Redesigning a nanobody against a bacterial ester cyclase

The surface that this nanobody covered on its target, a bacterial ester cyclase, was mostly helical, with short stretches of loop alongside. It combined small and hydrophobic side chains with several acidic ones. All structures and binding outcomes here came from a structure prediction model, and none was measured experimentally.

Target sequence: MGDVMDTSKAVIQRFNREVIENGDMAAFAELVAPDFVNHSAPPGVSPGPDGFAGFFTGMLHPALSDIRVHIHEQIEENGKVVTRKTIEATHTGAFFGQPASGKRIAIHAMDIVVVRDGKYAEHWSCADLYGALAQIRAA

Starting nanobody: EVQLVESGGGLVQAGESLRLSCAASGSSSSIKAAGWYRQPPGKQREGVAAISAAGMTLYAESVKGRFAISKANAKNTVYLQMNSLRPEDTAVYYCKVRLESGSYWGQGTQVTVSS

Residues are numbered sequentially along each chain, not by an antibody scheme. Each variant was made from, and compared with, the current lead, which at first was the starting nanobody.

1. Changing A to S at position 34 (CDR1) and L to D at position 58 (CDR2) gave a far poorer predicted binder. Binder A34 had only grazed target A26, whereas L58 had rested against target F28 and A29. The variant could not be placed reliably. A charge on that hydrophobic patch was a plausible cause, though this pair alone could not separate the changes.

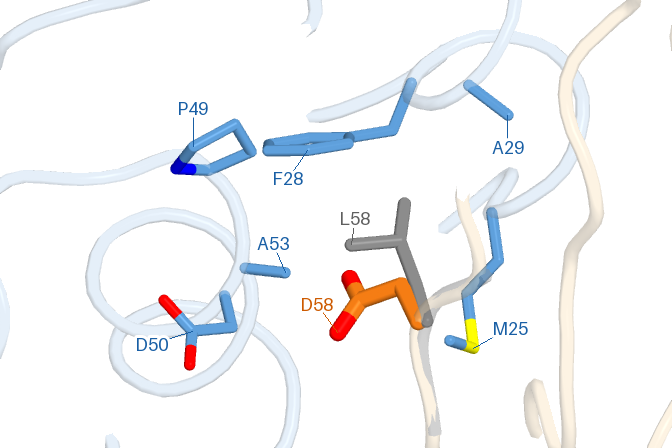
L to D at position 58, overlaid on the earlier pose near target M25, F28 and A29, with the old side chain gray, the new one orange and target residues blue. In every panel, a dashed line is a polar contact in that particular model; only those that persist from model to model count as bonds in the text.

2. G to I at position 35, in CDR1, was predicted to be severely damaging. The glycine had lain at the edge of contact with target A26, and with isoleucine no dependable complex emerged. There was probably too little room for a branched side chain.

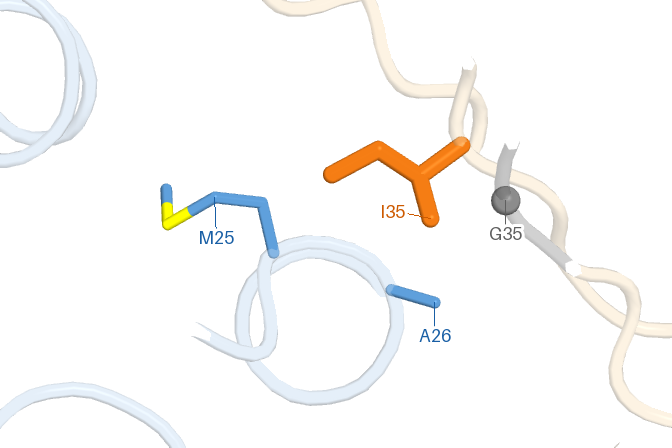
G to I at position 35, with target M25 and A26.

3. With K to Y at position 32, in CDR1, the nanobody was predicted to bind much worse. The lysine had formed a salt bridge with target E30. Tyrosine offered an uncharged ring in place of a flexible, positive side chain, and the binding geometry became uncertain.

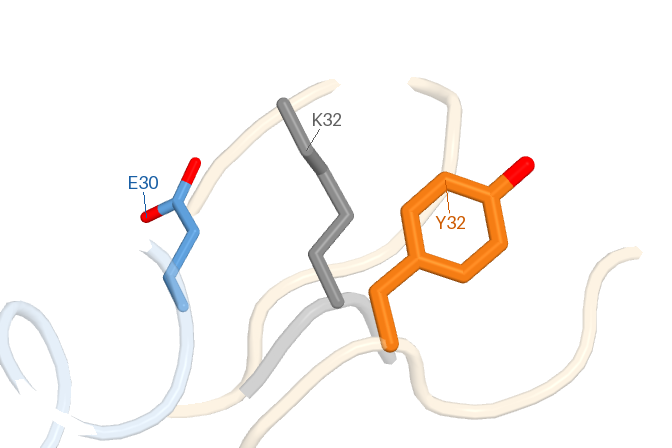
K to Y at position 32, with target E30.

4. The variant combining K to Q at position 32 with Y to W at position 59 (CDR2) underperformed badly in silico. Glutamine could not reproduce the salt bridge to target E30, and tryptophan enlarged a residue that had just brushed target M25 and T57. Either might explain why no convincing pose was found.

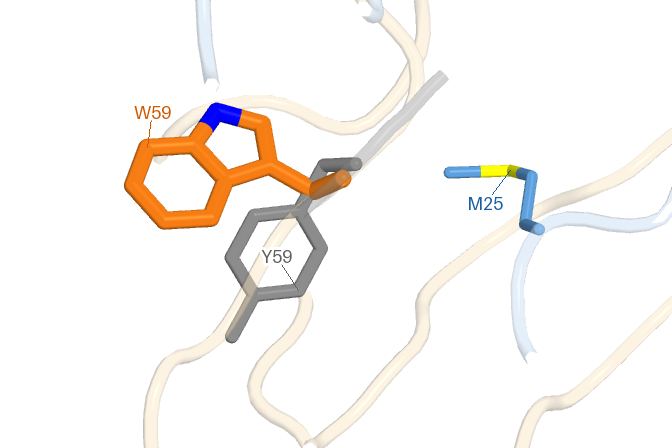
Y to W at position 59, with target M25.

5. A to S at position 34, this time alone, was predicted to be beneficial, and the variant became the current lead. Like alanine, serine scarcely reached target A26, while binder R98 in CDR3 gained contact with target A27. The benefit may therefore have been indirect. This result also pointed to the aspartate at position 58 as the problem in variant 1.

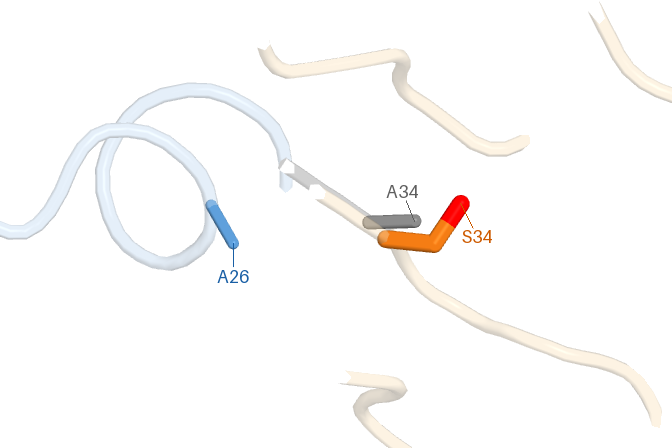
A to S at position 34, with target A26.

6. L to P at position 58 was predicted to be strongly deleterious. Leucine had covered target F28 and A29, but the proline variant had no trustworthy placement. Proline has less reach and constrains the backbone, and either could have disrupted the fit.

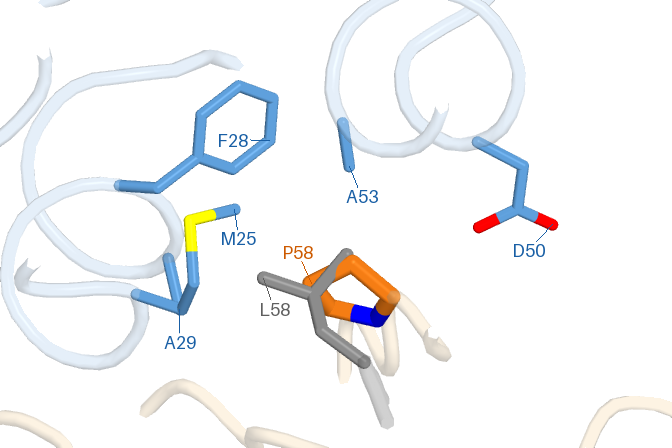
L to P at position 58, with target M25, F28 and A29.

7. Changing L to N at position 58 produced a much poorer predicted binder. Asparagine is close to leucine in size but polar, and the pose was again unresolved. Together with aspartate and proline, it suggested that target F28 and A29 needed a hydrophobic partner of sufficient reach.

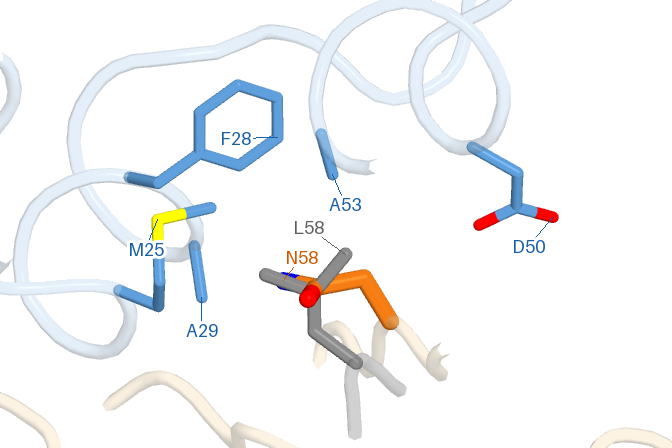
L to N at position 58, with target M25, F28 and A29.

8. S to I at position 52, in CDR2, was predicted to weaken binding greatly. Serine had sat against target A29, and the isoleucine variant could not be positioned with confidence. An alanine on a helix lets a partner approach closely, so the extra bulk probably did not fit.

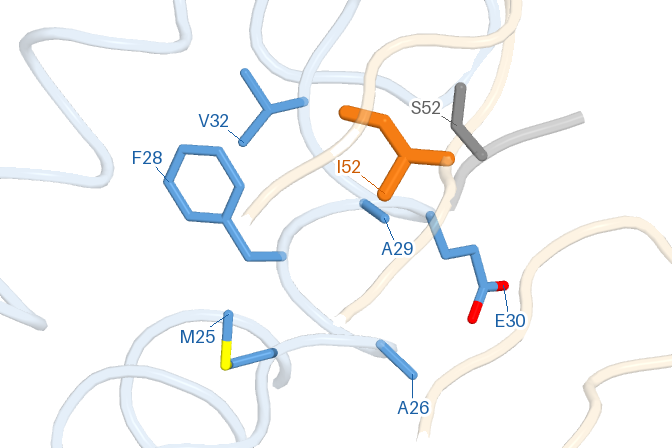
S to I at position 52, overlaid on the earlier pose near target A26, A29 and E30.

9. Together, K to L at position 32 and T to S at position 57 (CDR2) underperformed in silico. Leucine kept the lysine's side-chain contact with target E30 but lost the salt bridge. Binder position 57 had no consistent target contact before or after. The missing charge was the more visible explanation, although neither change was tested alone.

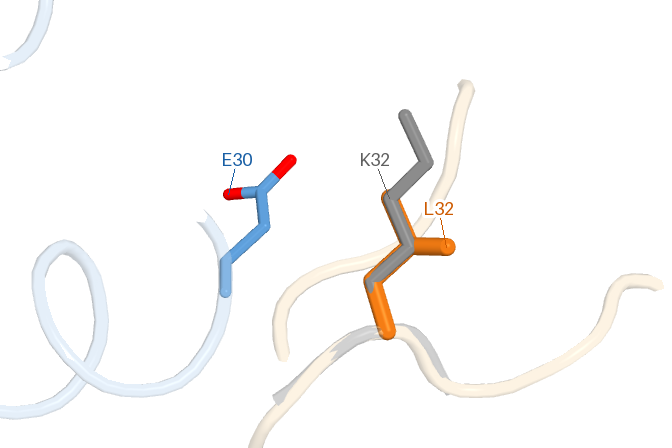
K to L at position 32, with target E30.

10. M to I at position 56, in CDR2, was predicted to be very damaging. Methionine had lain against target A29 and P49, whereas isoleucine only skimmed target P34. Binder Y37 and K96 gained contact with target D24, and Y37 a hydrogen bond to the target M25 backbone, but these did not compensate. Reach and shape seemed to matter here beyond hydrophobicity.

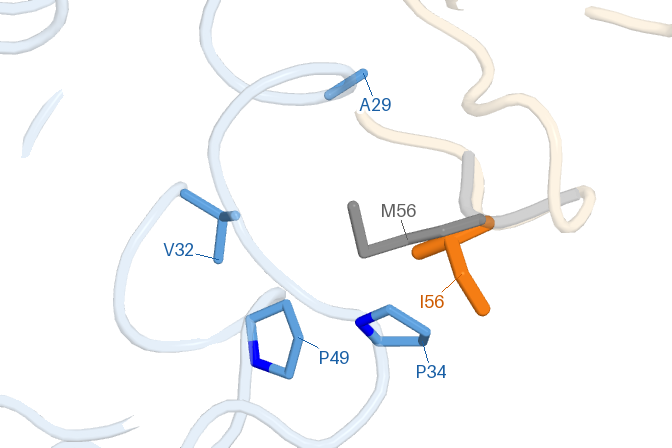
M to I at position 56, with target A29, P34 and P49.

11. A variant carrying S to Y at position 34 and S to K at position 52 was predicted to bind far worse. The binder's serines had been near target A26 and against target A29, respectively. Both replacements were much larger, and no reliable pose remained. Crowding was a likely cause, but it could not be assigned to either one.

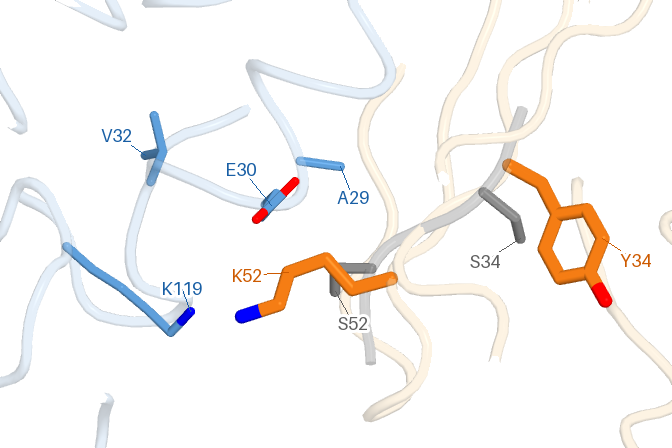
S to K at position 52 and S to Y at position 34, with target A29, E30, V32 and K119.

12. A to V at position 50, in CDR2, underperformed heavily in silico. Valine kept alanine's contact with target M25 and also reached target A29. Meanwhile, binder L58 lost A29 and met target D50. The added bulk apparently pushed the leucine toward a less suitable, charged neighbour, showing that a new contact can cost a better one.

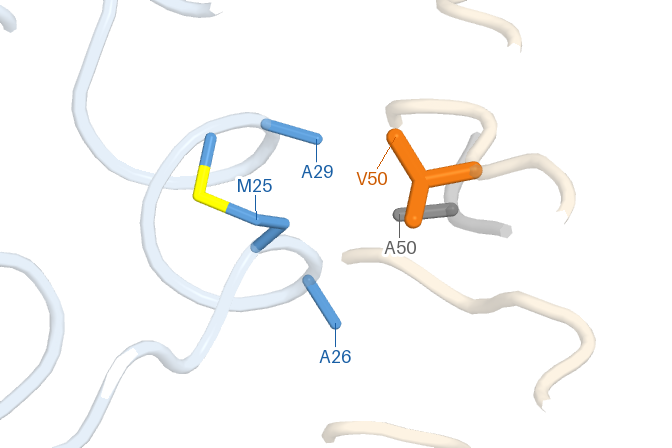
A to V at position 50, with target M25, A26 and A29.

13. Changing A to V at position 33, in CDR1, made a far poorer predicted binder. Alanine had nestled against target A29 and E30, while valine left the complex ill defined. Even two extra methyl groups seemed too much this close to the helix.

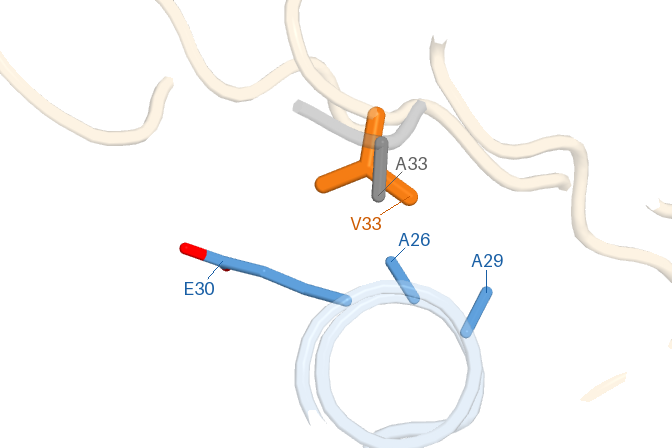
A to V at position 33, with target A26, A29 and E30.

14. S to A at position 52 was predicted to be deleterious. Both residues touched target A29, so the contacts did not explain the decline. Since the larger isoleucine had also done poorly, serine's combination of small size and a hydroxyl may have suited this site.

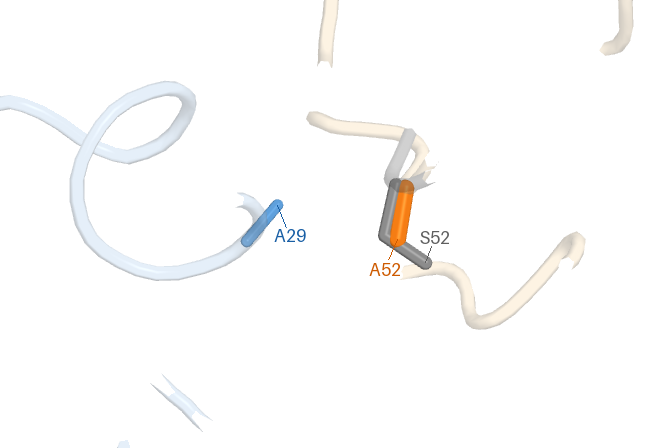
S to A at position 52, with target A29.

15. With A to H at position 33, predicted binding was much worse. A ring replaced the methyl group beside target A29 and E30, and the model settled on no credible arrangement. As with valine, lack of space was the simplest reading.

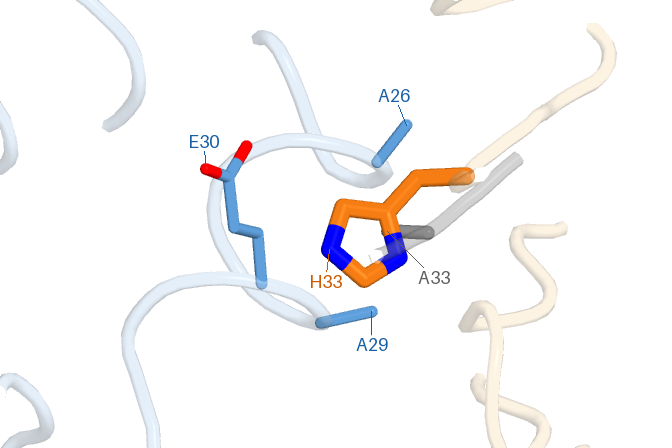
A to H at position 33, with target A26, A29 and E30.

16. The variant with M to Y at position 56 outperformed the current lead in silico and replaced it. Tyrosine retained methionine's contacts with target A29 and P49, extended to target F28 and P34, and formed a hydrogen bond with the target V32 backbone. Binder A54 also came against target P34. Aromatic rings sit well on prolines, so tyrosine probably supplied both the reach that isoleucine lacked and a polar anchor.

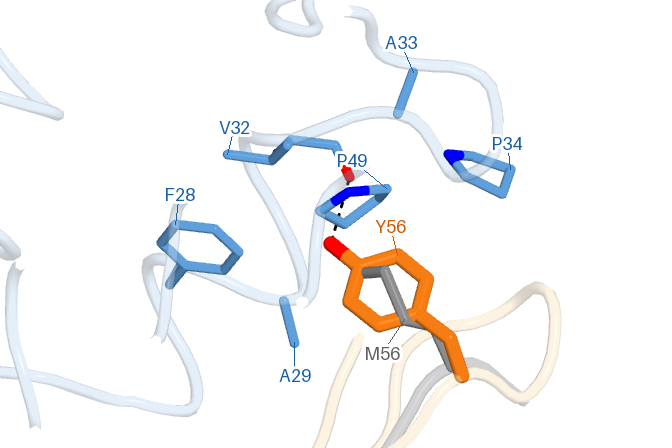
M to Y at position 56, with target F28, A29, V32, P34 and P49.

17. S to N at position 34 together with A to E at position 54 (CDR2) was predicted to be advantageous, and both changes entered the current lead. Asparagine, like serine, made only marginal contact with target A26. Glutamate stayed against target P34 and added a salt bridge to target K119, a plausible but unisolated source of the gain. Binder K32 lost its salt bridge to target E30, so that pairing was evidently dispensable in this setting.

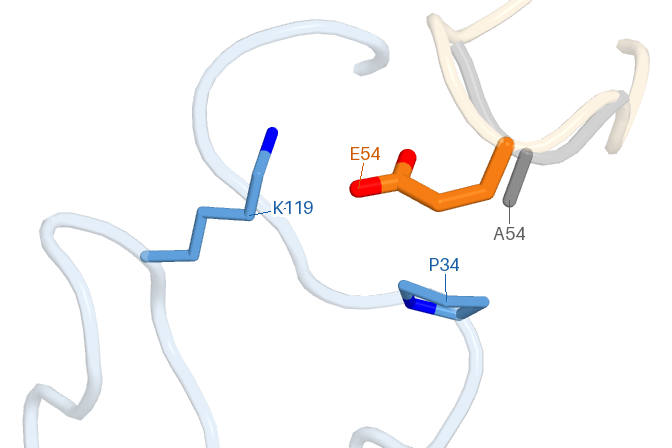
A to E at position 54, with target P34 and K119.

18. Pairing A to P at position 33 with E to F at position 54 was predicted to be highly damaging. Binder A33 had fitted against target A26, A29 and E30, and E54 had touched target P34 and paired with K119. The variant had no well-defined pose. Proline may have distorted a tight site, and phenylalanine could not form the salt bridge, but their effects were not separable.

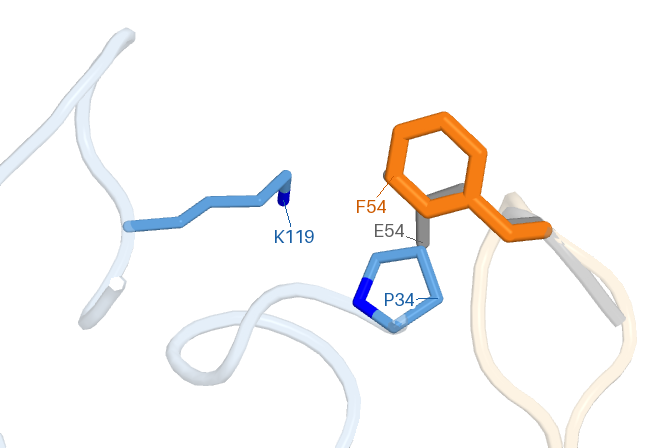
E to F at position 54, with target P34 and K119.

The best design overall was variant 17, a far better predicted binder than the starting nanobody, with a confidently modelled interface. It differed from the start by A to N at position 34, A to E at position 54 and M to Y at position 56.

Final nanobody: EVQLVESGGGLVQAGESLRLSCAASGSSSSIKANGWYRQPPGKQREGVAAISAEGYTLYAESVKGRFAISKANAKNTVYLQMNSLRPEDTAVYYCKVRLESGSYWGQGTQVTVSS

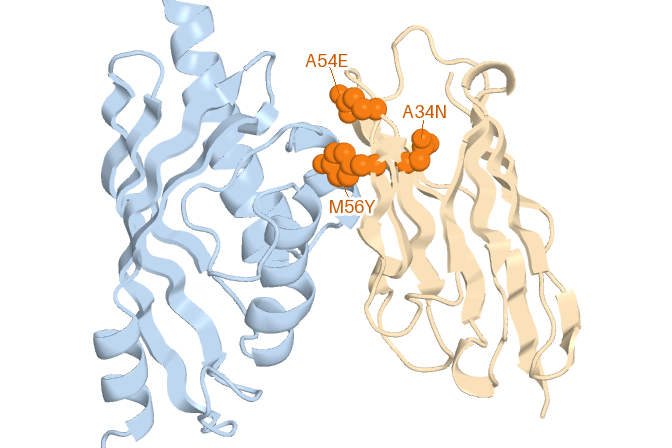
The final complex, with the target pale blue, the binder pale orange and the side chains that differ from the start as orange spheres.

For this target, the predictions favored small binder residues facing the helix that carries target M25, A26 and A29: alanine at 33 and 50, glycine at 35 and serine at 52. Position 34 accepted serine or asparagine. Beside this close-fitting centre, they favored leucine at 58 over target F28 and A29, and tyrosine at 56 to reach target P34, P49 and the V32 backbone.

Polar contacts completed the modelled interface. Binder E54 paired with target K119, and lysine remained the preferred residue at 32, beside target E30. Binder Y37 in the framework hydrogen-bonded to target D24 and the A26 backbone. In CDR3, K96 paired with target D24, and R98 with target E18, D24 and E30 despite the nearby positive charge of target R14. These last three binder positions were never varied, so their importance was inferred from contacts alone. The predictions argued against added bulk at 33, 35, 50 or 52, isoleucine at 56, and polar residues or proline at 58.